Interviewer: The target is a 4-vinyl reductase 4VR domain-containing protein from Pyrodictium, possibly just one domain of it.

Target sequence: MSLEAGAKTTYDIKVLTENAILIDRDVIVDIYTGFEKVLRFVGGLLYTASKRAGKLTAERLEKKGILNRENALDLLFWSFTAAGYADRVEIVDVKMGKKDTEVELRLIGTLLGSRLKGRKRPVDQPLAGYIAGWLEHVYGHRVDARETKCAAKGDDSCIFNVKIHGRVGELAKAVGRIYKRTEHTHSLIG

Starting minibinder: GRRRIRIINYYFPDEGRRTRRRVTIIEEYDDDDDEPVIHIRFDYNVPEDEEGEDSEEEIEEDD

Predicted complex (target, then binder):
Amino acid sequence: MSLEAGAKTTYDIKVLTENAILIDRDVIVDIYTGFEKVLRFVGGLLYTASKRAGKLTAERLEKKGILNRENALDLLFWSFTAAGYADRVEIVDVKMGKKDTEVELRLIGTLLGSRLKGRKRPVDQPLAGYIAGWLEHVYGHRVDARETKCAAKGDDSCIFNVKIHGRVGELAKAVGRIYKRTEHTHSLIG
Amino acid sequence: GRRRIRIINYYFPDEGRRTRRRVTIIEEYDDDDDEPVIHIRFDYNVPEDEEGEDSEEEIEEDD
């Protein structure tokens, strides 16, 4: 059996590494739990901050000509796995209504959700916010995202519901692109 | 009015596995509106021995 690794990715790793640093995953978890010890509503704060970060990151990549409406989901998913924020990202469901669009995502091996246990509520608010901000910038509609199932609560995986307050015709093209690809490579990096 | 439903299934292999992947696209047209409501569902572990191949079906319903 022969696999052509280069044929399974469409993005240059320099998209991530040009302005990146190496951060221990445990440091991120420790920062989160440190906030939990002093803040009552850490999830809301981190969601909002991460939404801004996602929006600004999408804006920077768009200005570089890397990100556009056609590749928005694909680049986001690739960046999550290539950077190690999740082991895998799957689209489970897309509903394109006349006035809004809903996307259901499954993420496996998330930074917080897969490393925290015994939680009563989902913990991946930074990822939810980042997703919402990224898509809000690209599509120009208000976007809300919520983690509805979370491995930190004991669920089988982390499930995110993404509500886009507008119809996004580009999602049909994104599905066509995903259909033509025989599989997502997890990452050429690992 | 007249309601038209278009159901499209695409299957593709999952190399080295006994499963396939399936994308199901359901387009729902209302009164010949050219902007349908679209539902896309992704199935990642379809058993290889499950009957099915790429298909397109159109169903017309009276409301």

Designer: All structures and binding outcomes here are computed predictions, not measurements.

Interviewer: What does the first candidate, Glu15Pro+Arg21Val, do?

Designer: It comes out ahead in the prediction and becomes the baseline. Pro15, in a loop, makes no lasting contact. On strand 2, Arg21 only grazed the target, whereas Val21 rests against its helical Tyr179. The binder shifts, and its Asp14 forms a salt bridge with target Arg88. The added hydrophobic contact may help, but neither edit is isolated.

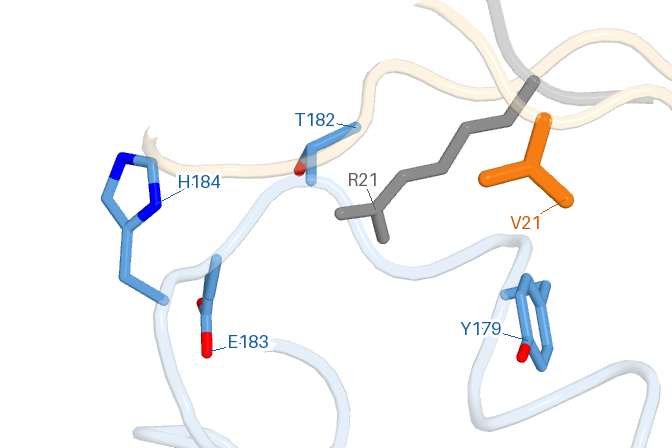
Arg21Val near target Tyr179, Thr182 and His184, with the old side chain gray, the new one orange and target residues blue. The close-ups each come from a single predicted structure, whose polar contacts are dashed; the text goes by what most predictions agree on, which may be fewer bonds.

Interviewer: And Phe12Gln+Ile38Trp?

Designer: Computed binding holds level, so the baseline stays. On strand 1, Gln12 gives up the phenylalanine's contacts with target Tyr179 and Lys180. On strand 3, Trp38 keeps the backbone pairing with target Met96 and also reaches Ala172. The pose moves, and gains and losses may cancel.

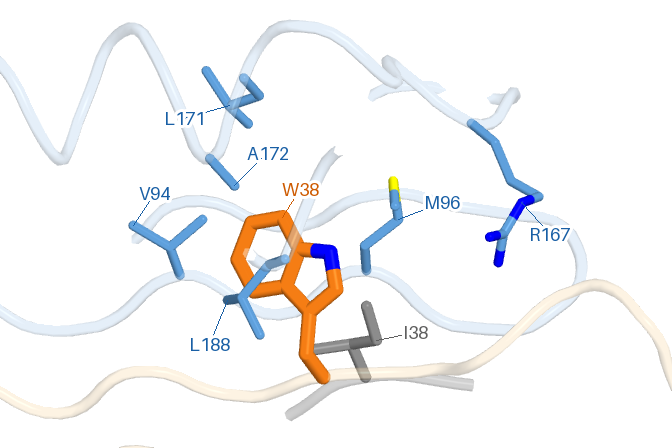
Ile38Trp with target Val94, Met96 and Ala172.

Interviewer: What about Tyr10Arg+Ile25Ala?

Designer: That is a predicted gain, and both edits carry forward. Neither old residue held a steady contact. Now both lie against target Tyr179, and Arg10 hydrogen-bonds to its backbone. In the shifted pose, binder Ile8 and Glu27 also engage that tyrosine, while Phe12 and Val21 leave it. The small alanine may allow a closer approach, though the credit cannot be divided.

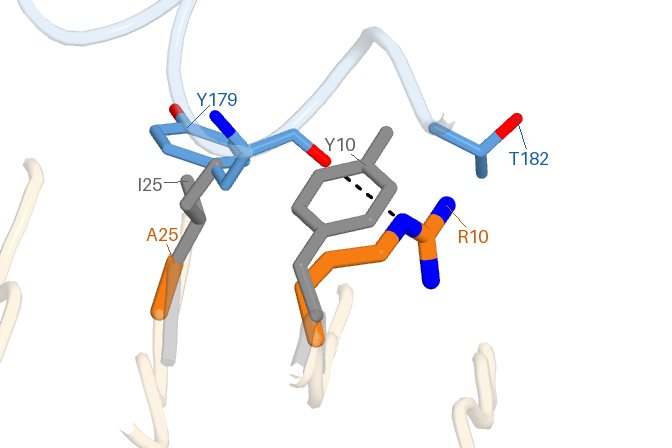
Tyr10Arg+Ile25Ala near target Tyr179 and Thr182, with the old binder laid onto the new pose.

Interviewer: How does Val23Trp fare?

Designer: Computed binding goes down, and it is dropped. Val23, on strand 2, sat against target Ile178; the tryptophan meets Gly176 and Leu188 instead. The binder moves, and its Ile8 and Arg10 lose target Tyr179. The large ring probably does not fit the valine's space.

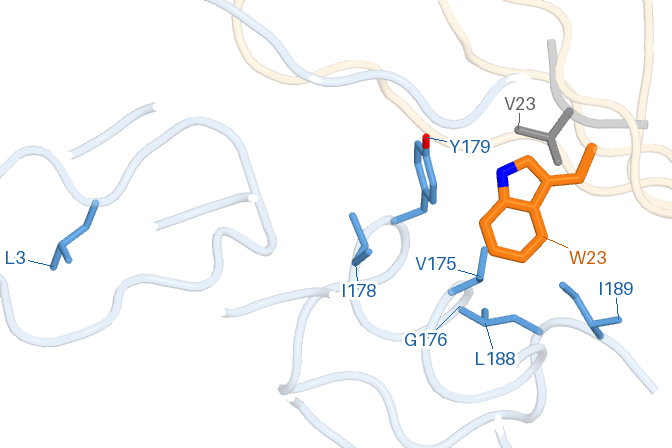
Val23Trp with target Gly176, Ile178, Tyr179 and Leu188.

Interviewer: And Phe12Ile?

Designer: It comes out ahead in the prediction, giving a new baseline. The phenylalanine touched target Leu3, Ile178 and Thr185; the isoleucine keeps only Ile178. A compact, branched side chain may suit that helix better, but the contacts alone do not explain the gain.

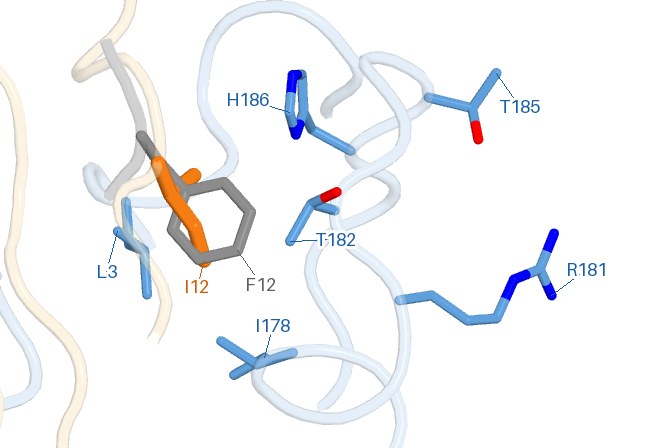
Phe12Ile with target Leu3, Ile178 and Thr185.

Interviewer: What happens with Val37Glu+Glu50Asp?

Designer: The prediction hardly moves, so neither is kept. Glu37, on strand 3, lies against the target's loop residues Gly97 and Lys98, as valine did. Binder loop position 50 has no stable contact either way, and binder Ile40 loses its packing against target Val94.

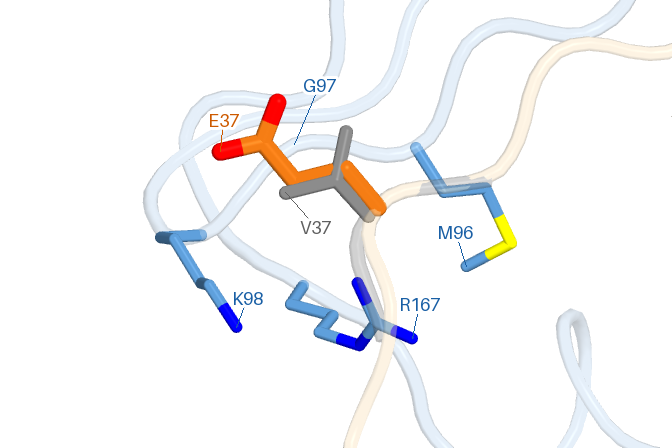
Val37Glu beside target Gly97 and Lys98.

Interviewer: And Glu28Val?

Designer: A large predicted loss, so it is discarded. Glu28, on strand 2, had no steady contact with the target, yet the candidate cannot be placed with any confidence. The contacts offer no explanation.

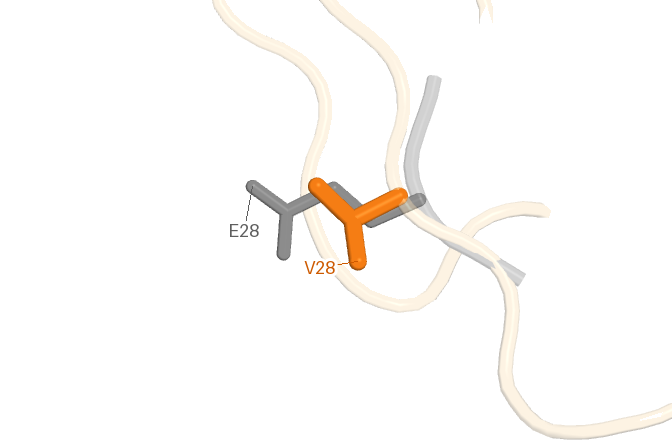
Glu28Val, with the variant laid onto the earlier pose and no target residue close enough to draw.

Interviewer: What about Ala25Leu+Asp33Tyr?

Designer: It falls behind the baseline in the prediction. Leu25 loses the alanine's contact with target Tyr179, and Tyr33, in a loop, replaces a salt bridge to target Lys98 with simple packing. The pose shifts, costing binder Ile8, Arg10 and Ile12 contacts with the helix. Extra bulk, the lost charge or both could be responsible.

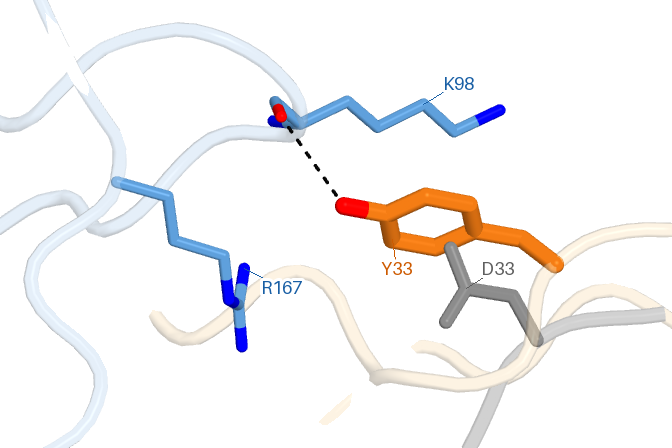
Asp33Tyr near target Lys98 and Arg167, with the old binder laid onto the new pose.

Interviewer: And Val37Glu by itself?

Designer: Computed binding is essentially unchanged, and the baseline stands. The glutamate keeps valine's contacts with target Gly97 and Lys98, without forming a salt bridge to the lysine. Binder Arg41 gains one with target Asp93, to no evident benefit.

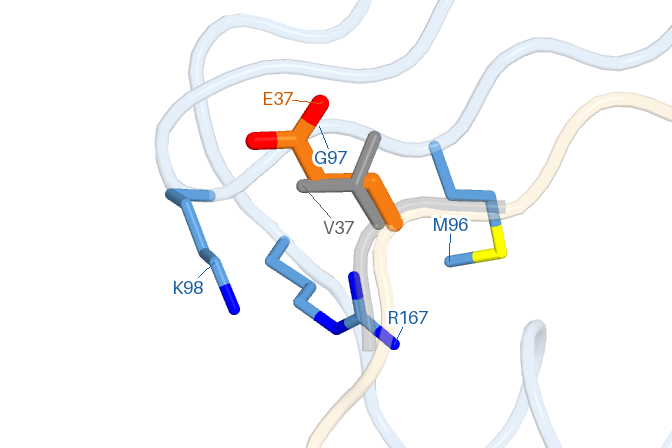
Val37Glu with target Met96, Gly97 and Lys98.

Interviewer: How about Pro15Lys?

Designer: A predicted tie, so proline stays. It only brushed target Ser2 and Glu4, while the longer lysine reaches Gly190. That contact with the target's very end seems to add little.

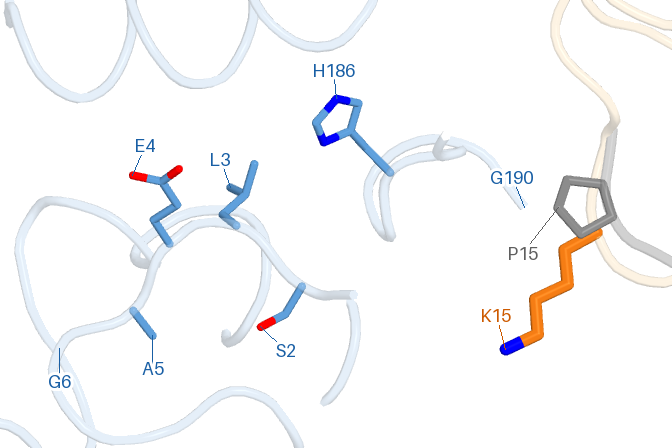
Pro15Lys near target Ser2, Glu4 and Gly190.

Interviewer: And Val37Thr?

Designer: It draws level in the prediction and is not adopted. Threonine is shaped like valine and meets the same target residues, Gly97 and Lys98, so its hydroxyl appears to be tolerated.

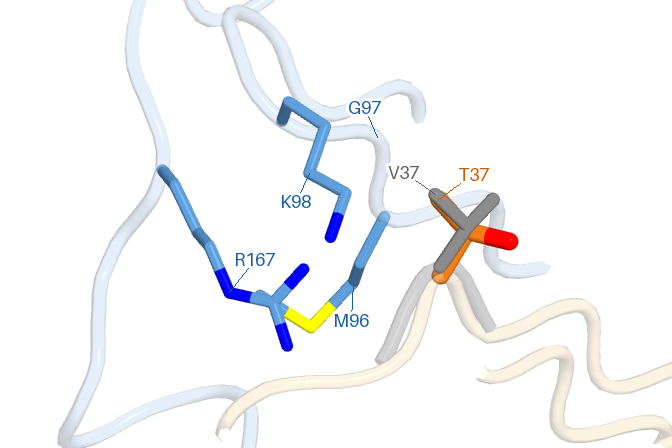
Val37Thr beside target Gly97 and Lys98.

Interviewer: What does Arg41Tyr do?

Designer: Computed binding drops sharply, and arginine stays. Arg41, on strand 3, only skimmed target Val92 and Asp93, but with tyrosine no reliable pose emerges. A positive charge near that aspartate may matter, though such light contact hardly accounts for the loss.

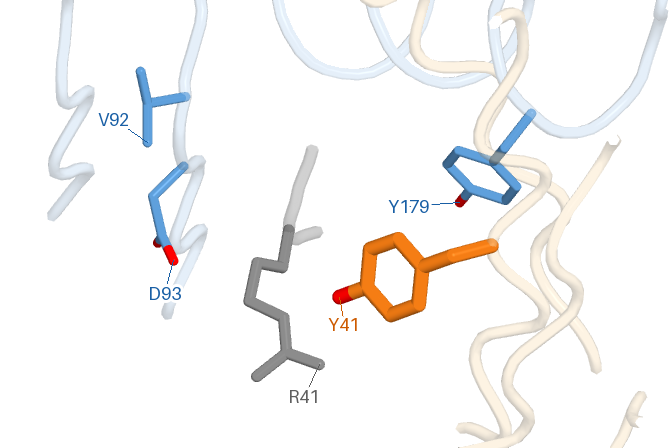
Arg41Tyr near target Val92 and Asp93, with the variant laid onto the earlier pose.

Interviewer: And Arg10Phe+Pro36Trp?

Designer: It comes out far behind in the prediction and is set aside. Phe10 touches target Tyr179 and Thr182, but its ring cannot supply arginine's hydrogen bond. Trp36 retains proline's backbone bond to target Arg167, while neighbouring binder Glu35 loses its links to target Lys98 and Arg167. The missing bond or a disturbed loop could each contribute.

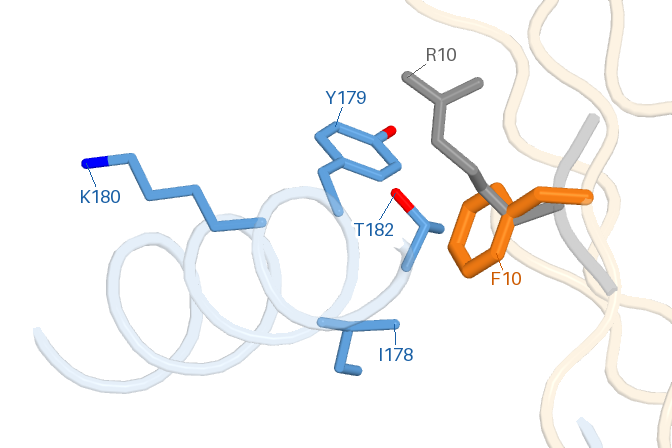
Arg10Phe with target Tyr179 and Thr182.

Interviewer: What about Asp30Asn?

Designer: Predicted binding stays put, as does the baseline. Asp30, on strand 2, was only just in reach of target Lys98, and asparagine makes no lasting contact. That charge seems dispensable.

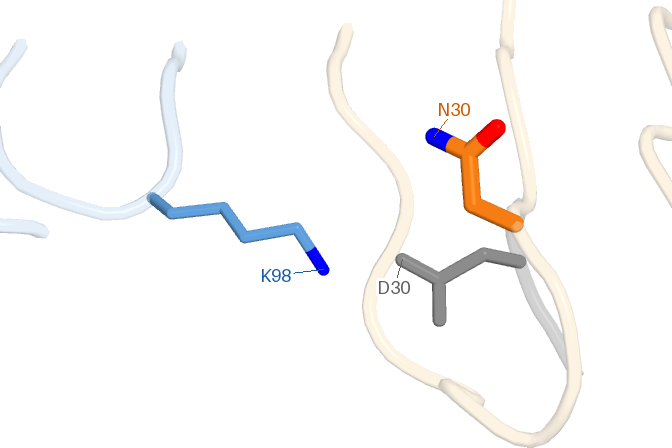
Asp30Asn near target Lys98.

Interviewer: And Glu28Val+Val37Glu together?

Designer: The pair is about even in the prediction and is not kept. Position 28 still has no steady contact, and Glu37 touches target Lys98 but no longer Gly97. The contacts do not show why Val28 is tolerated here, so its earlier large loss deserves caution.

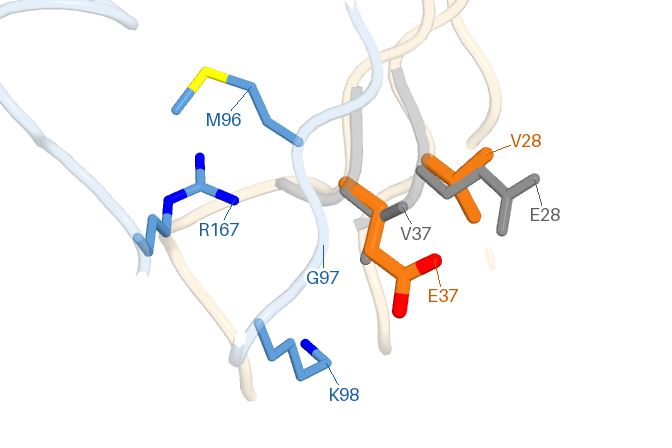
Glu28Val+Val37Glu, with target Gly97, Lys98 and Arg167 drawn.

Interviewer: How does Tyr44Ile fare?

Designer: It brings a large predicted loss, so tyrosine remains. In the loop after strand 3, Tyr44 lay against target Glu90 and Ile91 and hydrogen-bonded to the Ile91 backbone. Isoleucine keeps only the Glu90 contact, and binder Ile12 and Arg17 lose packing too. The ring and hydroxyl probably anchor this end of the interface.

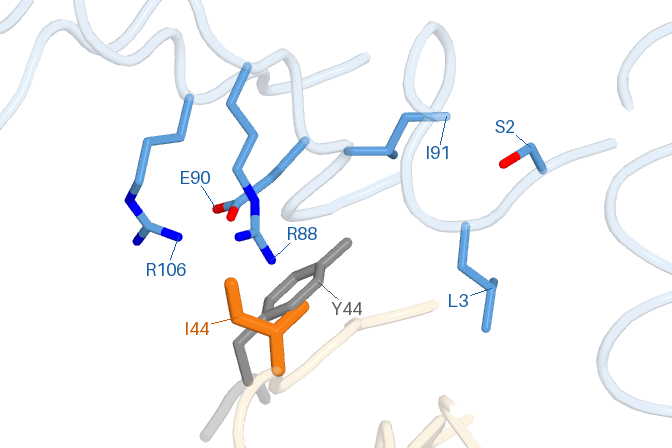
Tyr44Ile with target Arg88, Glu90 and Ile91.

Interviewer: And Ile8Thr?

Designer: Computed binding goes down, and the edit is left out. Ile8, on strand 1, rested against target Tyr179, and threonine loses that contact. It is likely too short and polar to cover the ring.

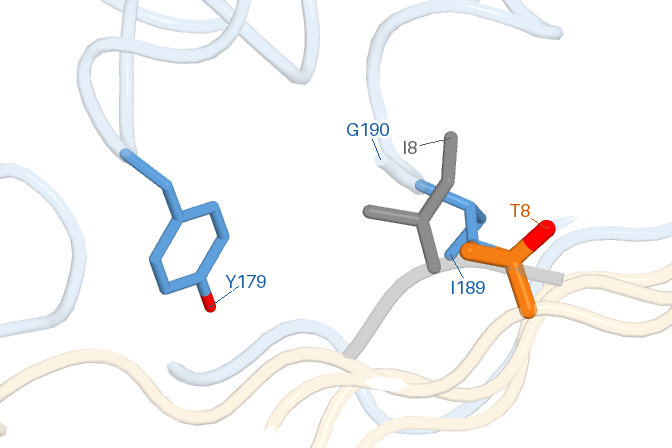
Ile8Thr near target Tyr179 and Ile189.

Interviewer: What about Val37Leu?

Designer: The prediction shows no real difference, so the baseline holds. Leucine meets target Gly97 and Lys98 just as valine does, and the extra hydrophobic bulk apparently adds nothing.

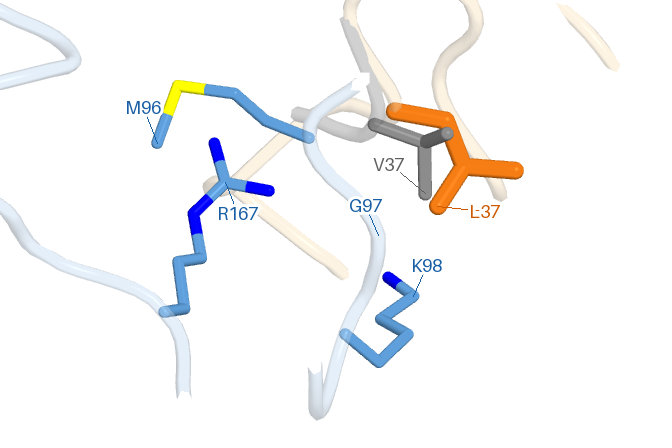
Val37Leu beside target Gly97 and Lys98.

Interviewer: Which design is best overall?

Designer: The one carrying Tyr10Arg+Phe12Ile+Glu15Pro+Arg21Val+Ile25Ala. It comes out far ahead of the start in the prediction, with a confidently modelled interface.

Its sequence is: GRRRIRIINRYIPDPGRRTRVRVTAIEEYDDDDDEPVIHIRFDYNVPEDEEGEDSEEEIEEDD

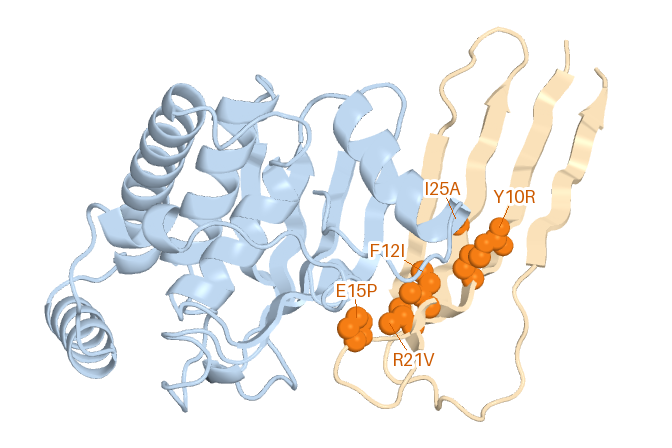
The final complex, with the target pale blue, the binder pale orange and side chains that differ from the start as orange spheres.

Interviewer: So what does this target want from a binder?

Designer: The predictions favor a binder that pairs with a target strand and covers the nearby helix. Binder Ile38, Ile40 and Phe42 form backbone hydrogen bonds with target Met96, Val94 and Val92, while their hydrophobic side chains reach the helix. Tyr44 adds an aromatic ring and a hydrogen bond at target Ile91.

On the helix, they favor modest hydrophobic side chains: binder Ile12 and Val23 against target Ile178, and binder Ile8 and Ala25 against target Tyr179. Binder Arg10 and Glu27 add hydrogen bonds to that tyrosine. Around the edges, binder Asp14, Asp33 and Glu35 form salt bridges with target Arg88, Lys98 and Arg167, respectively, although none is tested alone.

They disfavor tryptophan at binder position 23, threonine at 8, tyrosine at 41 and isoleucine at 44. Ala25Leu+Asp33Tyr and Arg10Phe+Pro36Trp are disfavored as pairs, and valine at 28 is uncertain. Positions 15, 30 and especially 37 tolerate the changes tried, with little predicted gain to offer.